# Side-chain changes in a nanobody designed against cytoglobin

Cytoglobin is a heme-containing globin, and the form used here came from Laurasiatheria. The site addressed by the nanobody was a largely helical surface, rich in glutamates and interspersed with hydrophobic side chains. All structures and effects on binding were computed, not measured.

Target sequence: MEKVPGEMEIERRERSEELSEAERKAVQATWARLYANCEDVGVAILVRFFVNFPSAKQYFSQFKHMEEPLEMERSPQLRKHACRVMGALNTVVENLHDPEKVSSVLALVGKAHALKHKVEPVYFKILSGVILEVIAEEFANDFPPETQRAWAKLRGLIYSHVTAAYKEVGWVQQVPNATTPLATQPSSGP

Starting nanobody: EVQLVESGGGLVQPGGSLRLSCAASGFSISLKAMSWVRQAPGKGLEWIGRITLIGNTNYNPSLKSLVTISRDNSKNTLYLQMNSLRAEDTATYYCATESYDVYIGFVFDYWGQGTTVTVSS

This is the structural model for those sequences.
């Protein structure tokens, strides 16, 4: 089984390389426009995350039985968590020029989730995918392919640092196939 | 169940104004980008404009001086204000939810049934 083109591209994405100056600027410019409304954006991200991947709710006892988006949207604990998620990502984005600081922040986040909350690390990959969808929807035609690729690279860098933190603390997978969504997507029209 | 129901269409004289409503249920309009689209008799679909989850608007350049999109999140309702209406603005007007998937591109997920606007003296 030969993986010449795909293997090279995967290896590049997984090396945790620094983003180029152009890539950092593209991410920072799109992020700044979104972060001005960080609580509402964070809530939209988390509600979509839990609606589309309801297994992620298992880590949140107060709202794991909530199924209605409006009920989730109003939850004080969800809104607080949304602010923490957006704040953590903002710290990463603001410090993209400093790879040591990015690594330190992401290691703290990863270790805390592994040790305290016992969250399967793949949920970071799923959540960052939802974030990208929300960004793309917000900016539509003002989200060109080079900016999309810069965000994809950042997503890979975040996941790489988080998984490294999980490995460092001796993480053992808690649930087989945790990446498989249990919820179906809403059916769309034509 | 996601539903979108447009209303406010009718007969209006040239030069007049009209505000269309789109009542949403089954989801919060504060969490989705939404569009207005129209279809004149015998014509294809024409995108009018959109409002994003954070409230930014984008308009079809040919229409942007004539239309304003807004919403009332407490009523879960999207609005289209149209001014200086002309005969060519006669159409069925639809609201729709937007999705942008980084892999499959821009799509309209859910549509309303439409409301008809007729601009005639």
């Amino acid at each position: 089984m030969e993986k010449v083109p795909g293997e090279m591209e995967i290896e590049r994405r997984e090396r945790s390389e620094e983003l180029s100056e152009a890539e950092r600027k593209a991410v920072q410019a799109t992020w700044a426009r979104l972060y001005a409304n960080c609580e509402d954006v964070g809530v939209a991200i988390l509600v979509r995350f839990f609606v589309n991947f309801p297994s992620a709710k298992q880590y949140f006892s107060q709202f794991k039985h909530m199924e209605e988006p409006l009920e989730m949207e109003r939850s004080p604990q969800l809104r607080k968590h949304a602010c923490r998620v957006m704040g953590a990502l903002n710290t990463v984005v603001e410090n993209l020029h400093d790879p040591e600081k990015v690594s330190s922040v992401l290691a703290l986040v990863g270790k805390a989730h592994a040790l305290k909350h016992k969250v399967e690390p793949v949920y970071f990959k799923i959540l960052s995918g939802v974030i990208l969808e929300v960004i793309a929807e917000e900016f539509a035609n003002d989200f060109p392919p080079e900016t999309q690729r810069a965000w994809a690279k950042l997503r890979g860098l975040i996941y790489s640092h988080v998984t490294a933190a999980y490995k460092e603390v001796g993480w053992v997978q808690q649930v087989p196939n945790a990446t498989t969504p249990l919820a179906t997507q809403p059916s769309s029209g034509p | 169940e996601v539903q979108l129901v447009e209303s406010g269409g009718g007969l209006v004289q040239p030069g007049g104004s009209l505000r269309l409503s789109c009542a949403a249920s089954g989801f919060s309009i504060s969490l989705k980008a939404m569009s207005w689209v129209r279809q004149a008799p015998g014509k294809g679909l024409e995108w009018i404009g959109r409002i994003t989850l954070i409230g930014n608007t984008n308009y079809n350049p040919s229409l942007k001086s004539l239309v304003t999109i807004s919403r009332d999140n407490s009523k879960n309702t999207l609005y289209l204000q149209m001014n200086s209406l002309r005969a060519e603005d006669t159409a069925t007007y639809y609201c729709a939810t937007e999705s942008y998937d980084v892999y499959i591109g821009f799509v309209f997920d859910y549509w309303g049934q439409g409301t008809t606007v007729t601009v005639s003296s």

Residues are numbered sequentially along each chain, not by an antibody scheme. Each variant was made from, and compared with, the best design so far, called the working design.

## 1. Y110N

Y110N was predicted to be harmless, but offered no gain and was not kept. Neither tyrosine nor asparagine at this CDR3 position made lasting contact with cytoglobin, which probably explains the indifference.

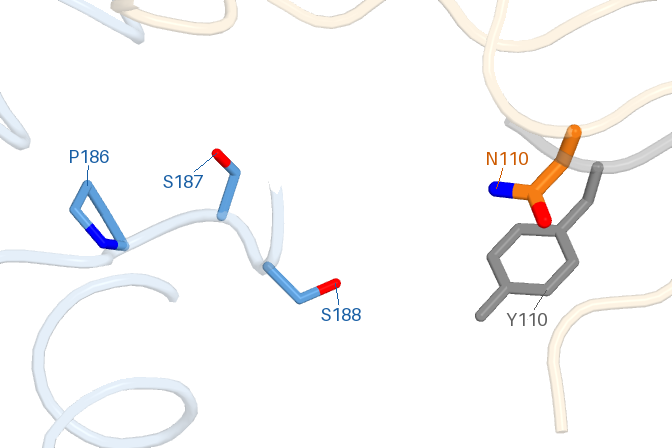
Y110N near target P186, S187 and S188, with the old side chain gray, the new one orange and target residues blue. The close-ups each come from a single predicted structure, whose polar contacts are dashed; only those that persist from model to model count as bonds in the text.

## 2. L31F and Y110N

Combining L31F with Y110N left binding about as likely, by the model, and the working design stood. In CDR1, L31 rested against target A44 and E73, while phenylalanine also reached D40 and V43. Binder S28 lost its hydrogen bond to target E73, possibly offsetting the broader packing.

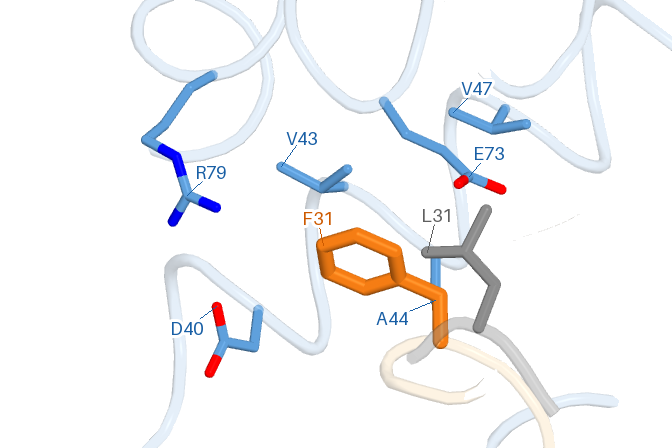
L31F with target D40, V43, A44 and E73.

## 3. S99N and Y100W

The CDR3 changes S99N and Y100W were predicted to be neutral and were not retained. Asparagine gave up the serine's faint contact with target E137. Tryptophan lay against target A136 as tyrosine had, suggesting that another aromatic ring could serve at position 100.

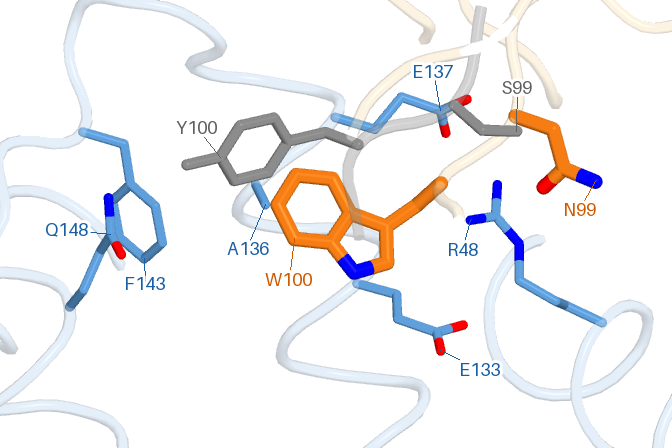
S99N and Y100W with target E133, A136 and E137.

## 4. Y103W

The model judged Y103W harmful, and it was discarded. Neither ring at this CDR3 position held a stable contact with the target, yet the nanobody shifted and its S28 lost the hydrogen bond to target E73. The local contacts did not explain this movement.

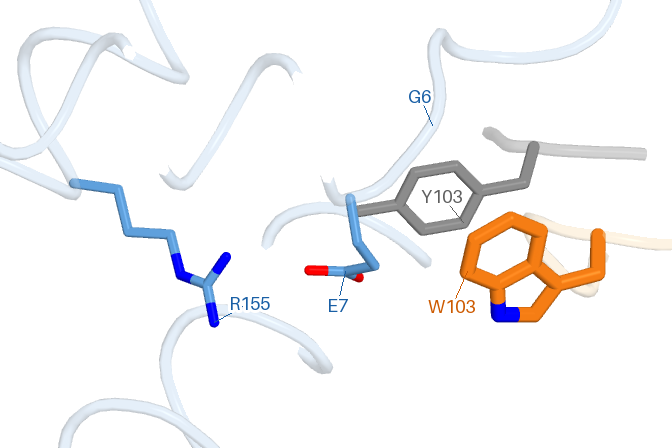
Y103W with target G6, E7 and R155.

## 5. A33S and V102L

A33S with V102L was predicted to be helpful, and this variant became the working design. In CDR3, V102 had made no lasting contact, whereas leucine settled against target G129, L132 and E133 and formed a backbone hydrogen bond to E133. Binder residue 33 only grazed target E137 before and after. The longer hydrophobic side chain reaching the helix therefore seemed the likelier cause, although neither change was tested alone.

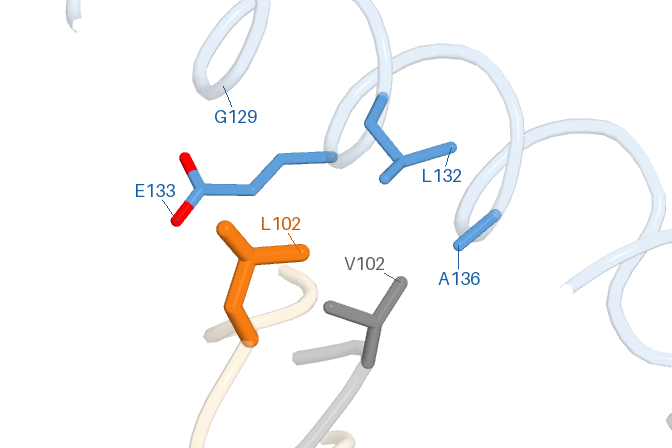
V102L with target G129, L132, E133 and A136.

## 6. S28K and I54L

With S28K and I54L, the nanobody was more likely to bind, by the model, and both were carried forward. In CDR1, lysine kept the backbone hydrogen bond to target E73 and replaced the serine's side-chain bond with packing. In CDR2, leucine preserved the contacts with target N37 and E138 and also reached L34. Either a positive charge near a glutamate or the leucine's different branching could have helped.

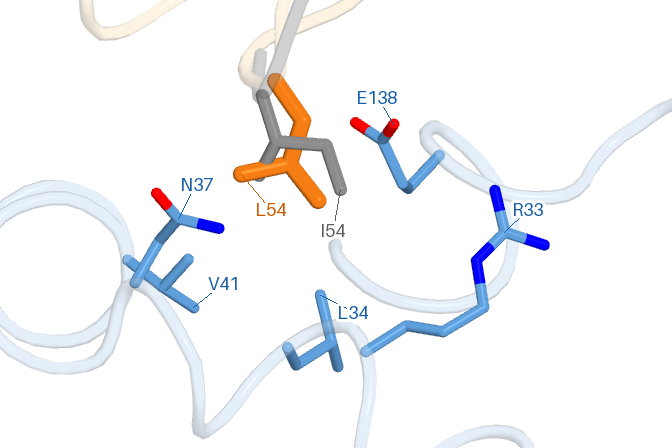
I54L with target L34, N37 and E138.

## 7. K32Q and L54Q

K32Q and L54Q together were predicted to be harmful and were dropped. Glutamine at CDR1 position 32 removed a positive charge near target R48. At position 54, glutamine hydrogen-bonded to the backbone of target L34 and touched V41, but no longer packed against N37. Placing a polar amide among hydrophobic residues may have cost more than the charge relief returned.

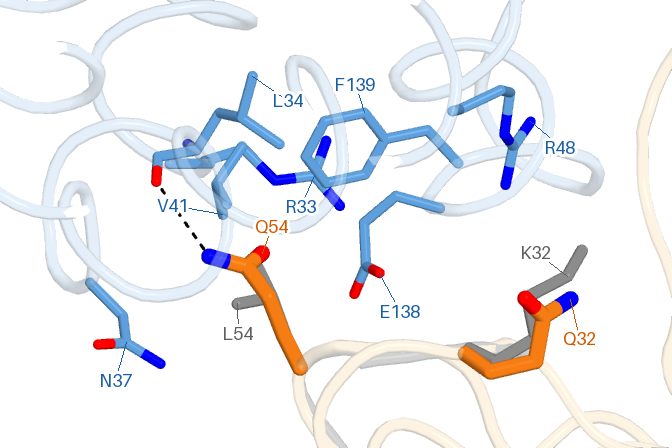
K32Q and L54Q with target L34, N37, V41, R48 and E138.

## 8. K28N and L31R

Introducing K28N and L31R made no appreciable predicted difference, so neither was adopted. Arginine formed salt bridges with target D40 and E73, where leucine had only packed, and asparagine bonded to E73 through its side chain instead of its backbone. However, the arginine also approached target R79, and binder G26 lost its backbone hydrogen bond with target L70. Gains and losses plausibly cancelled.

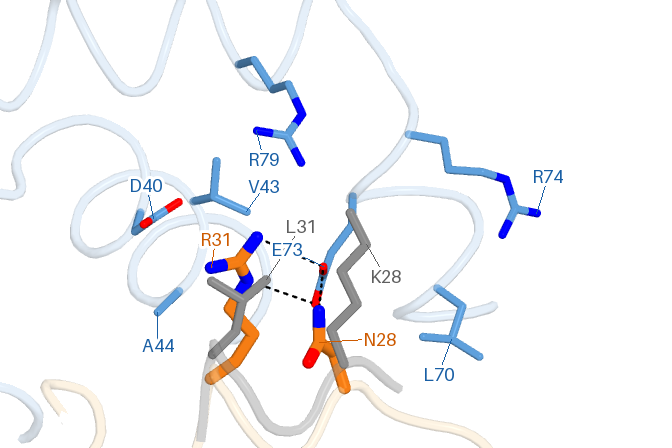
K28N and L31R with target D40, L70, E73 and R79.

## 9. F27H and E98Y

F27H with E98Y was harmless by the model, but did not displace the working design. Old and new residues alike sat at the margin of the interface, position 27 in CDR1 brushing target P69, L70 and E73, and position 98 in CDR3 brushing E137. Such light contact probably left room for different chemistry.

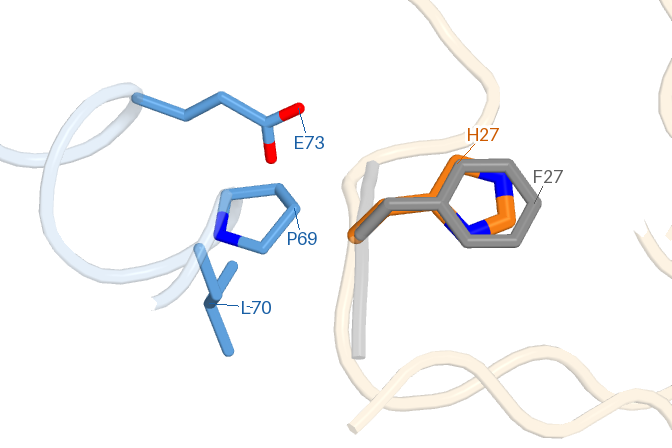
F27H with target P69, L70 and E73.

## 10. F27L and L54F

The variant carrying F27L and L54F was far less likely to bind, by the model, and was rejected. Binder residue 27 remained peripheral. Phenylalanine at 54 kept the leucine's contacts and added target R33 and V41, so the contacts alone did not explain the decline. The rigid ring may have fitted poorly, or losing F27 may have unsettled CDR1.

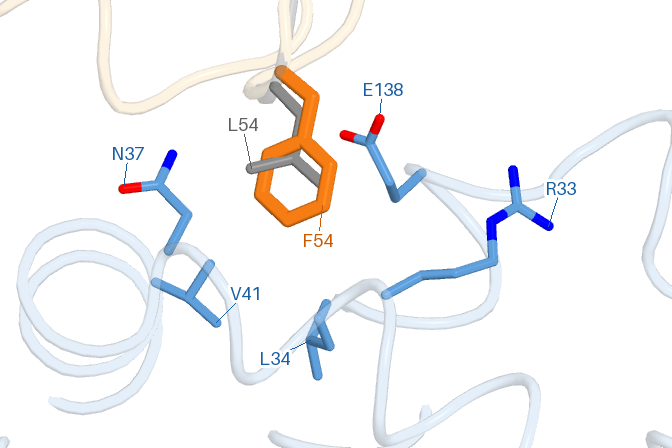
L54F with target R33, L34, N37, V41 and E138.

## 11. G26M and L54V

G26M and L54V were predicted to be harmful as a pair and were not kept. Methionine in CDR1 lost the glycine's backbone hydrogen bond with target L70. The shorter valine touched target R33 instead of L34, and the nanobody shifted, with its residues 53 and 54 losing their backbone bonds to target E138. Either change could have disturbed this anchoring.

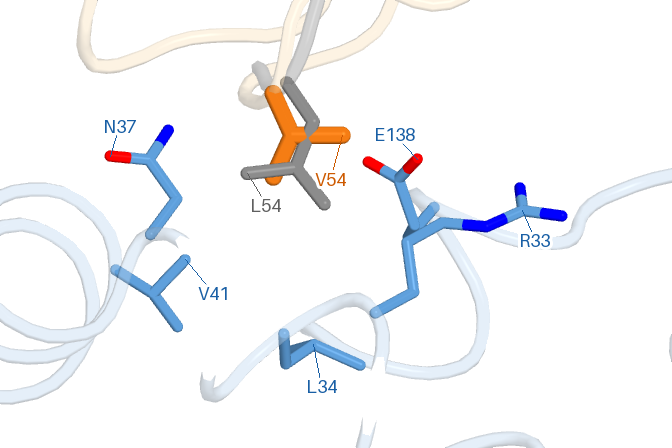
L54V with target R33, L34, N37 and E138.

## 12. G26F and Y100N

By the model, G26F with Y100N was severely harmful, and the working design stood. Binder G26 had bonded to the backbone of target L70, while Y100 had lain across target E133, A136 and E137. The variant could not be placed reliably on cytoglobin, so its contacts were unknown. Loss of the glycine's flexibility, the aromatic surface or both may have been responsible.

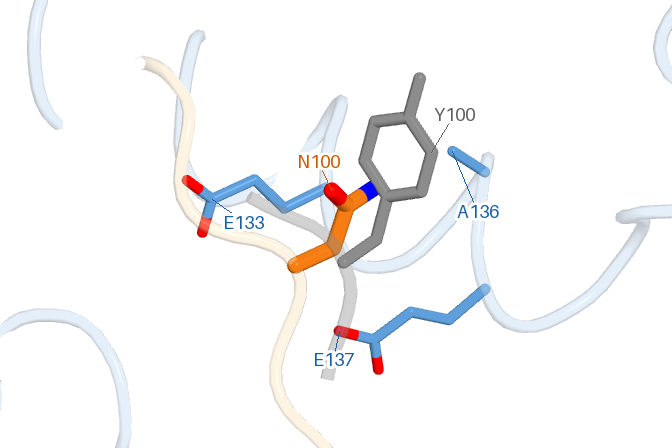
Y100N with target E133, A136 and E137.

## 13. L53K

L53K alone made binding less likely in the model and was set aside. In CDR2, leucine had rested on target V41; lysine left it, packed against A44 and E138, and formed salt bridges with E137 and E138. Binder E1 and G26 also lost their backbone bonds to target E68 and L70. The new charge pairs apparently did not repay these losses.

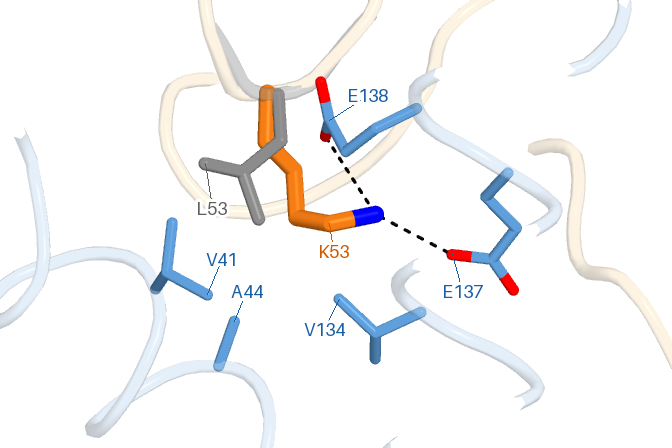
L53K with target V41, A44, E137 and E138.

## 14. G26I and E98Y

The pairing of G26I and E98Y was predicted to be harmful and went no further. Isoleucine merely skimmed target P69, and the backbone bonds to target L70 and E68 disappeared. Tyrosine at 98 stayed marginal. Because E98Y had been tolerated in variant 9, replacing the glycine was the more probable cause, perhaps by restricting the backbone's shape.

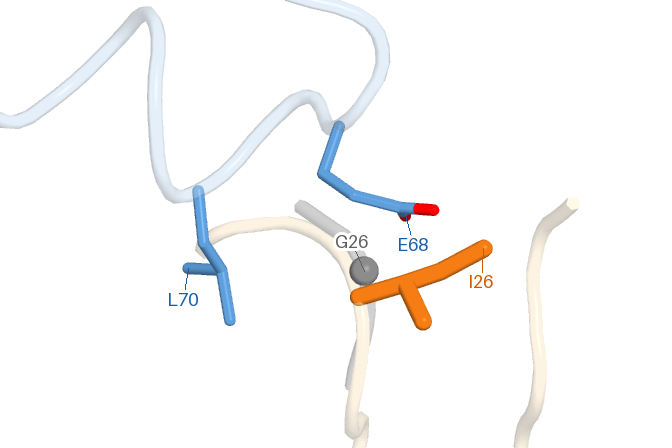
G26I with target E68 and L70, the old binder laid onto the new pose.

## 15. S99G and Y100L

S99G and Y100L left the nanobody much less likely to bind, by the model, and were discarded. The contacts gave little explanation: leucine retained the tyrosine's packing against target E133, A136 and E137 and its backbone bond to E137, while binder residue 99 remained peripheral. A flat ring may have covered the helix better, or glycine may have loosened CDR3.

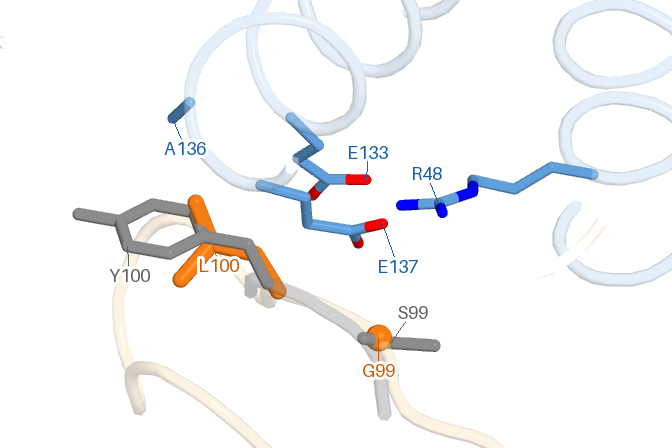
S99G and Y100L with target R48, E133, A136 and E137.

## 16. D101R

D101R was predicted to be helpful and entered the working design. The CDR3 aspartate had held a negative charge close to target E133. Arginine only lightly touched target N52, E133 and T184, without a salt bridge, so relief of repulsion was the most plausible reason for the gain.

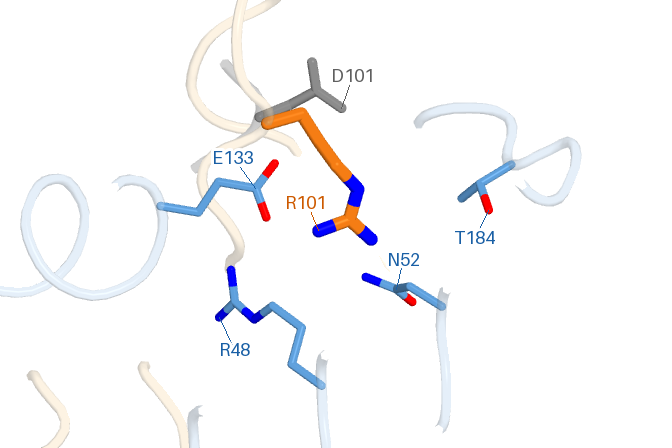
D101R with target R48, N52, E133 and T184.

## The resulting design and the preferences of the site

The best design carried S28K, A33S, I54L, D101R and V102L and was far more likely to bind than the start, by the model.

Final sequence: EVQLVESGGGLVQPGGSLRLSCAASGFKISLKSMSWVRQAPGKGLEWIGRITLLGNTNYNPSLKSLVTISRDNSKNTLYLQMNSLRAEDTATYYCATESYRLYIGFVFDYWGQGTTVTVSS

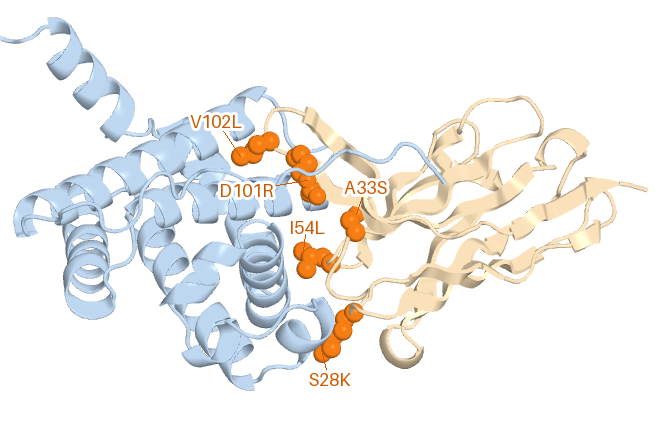
The final complex, with cytoglobin pale blue, the nanobody pale orange and side chains differing from the start as orange spheres.

In the confidently predicted final interface, CDR1 met target D40, L70 and E73, while CDR2 surrounded E138 with hydrogen bonds from T52, N56 and the backbone of L53 and L54. CDR3 covered the target helix from G129 to E137, and binder Y94, V107, F108 and W111 engaged the target's tail from P186 to P190.

Within CDR3, the predictions favored an aromatic residue at 100, arginine over aspartate at 101 and leucine at 102. In the other loops they favored glycine at 26 and leucine at 53 and 54, with lysine at 28 and serine at 33 as possible contributors. Of these preferences, only those at 53 and 101 rested on single changes. Binder positions 31, 98 and 110 appeared tolerant. The predictions argued against an acidic residue beside target E133, lysine at 53, tryptophan at 103, and variants with bulk at 26, a non-aromatic residue at 100, or a polar, smaller or aromatic residue at 54, even where these added contacts.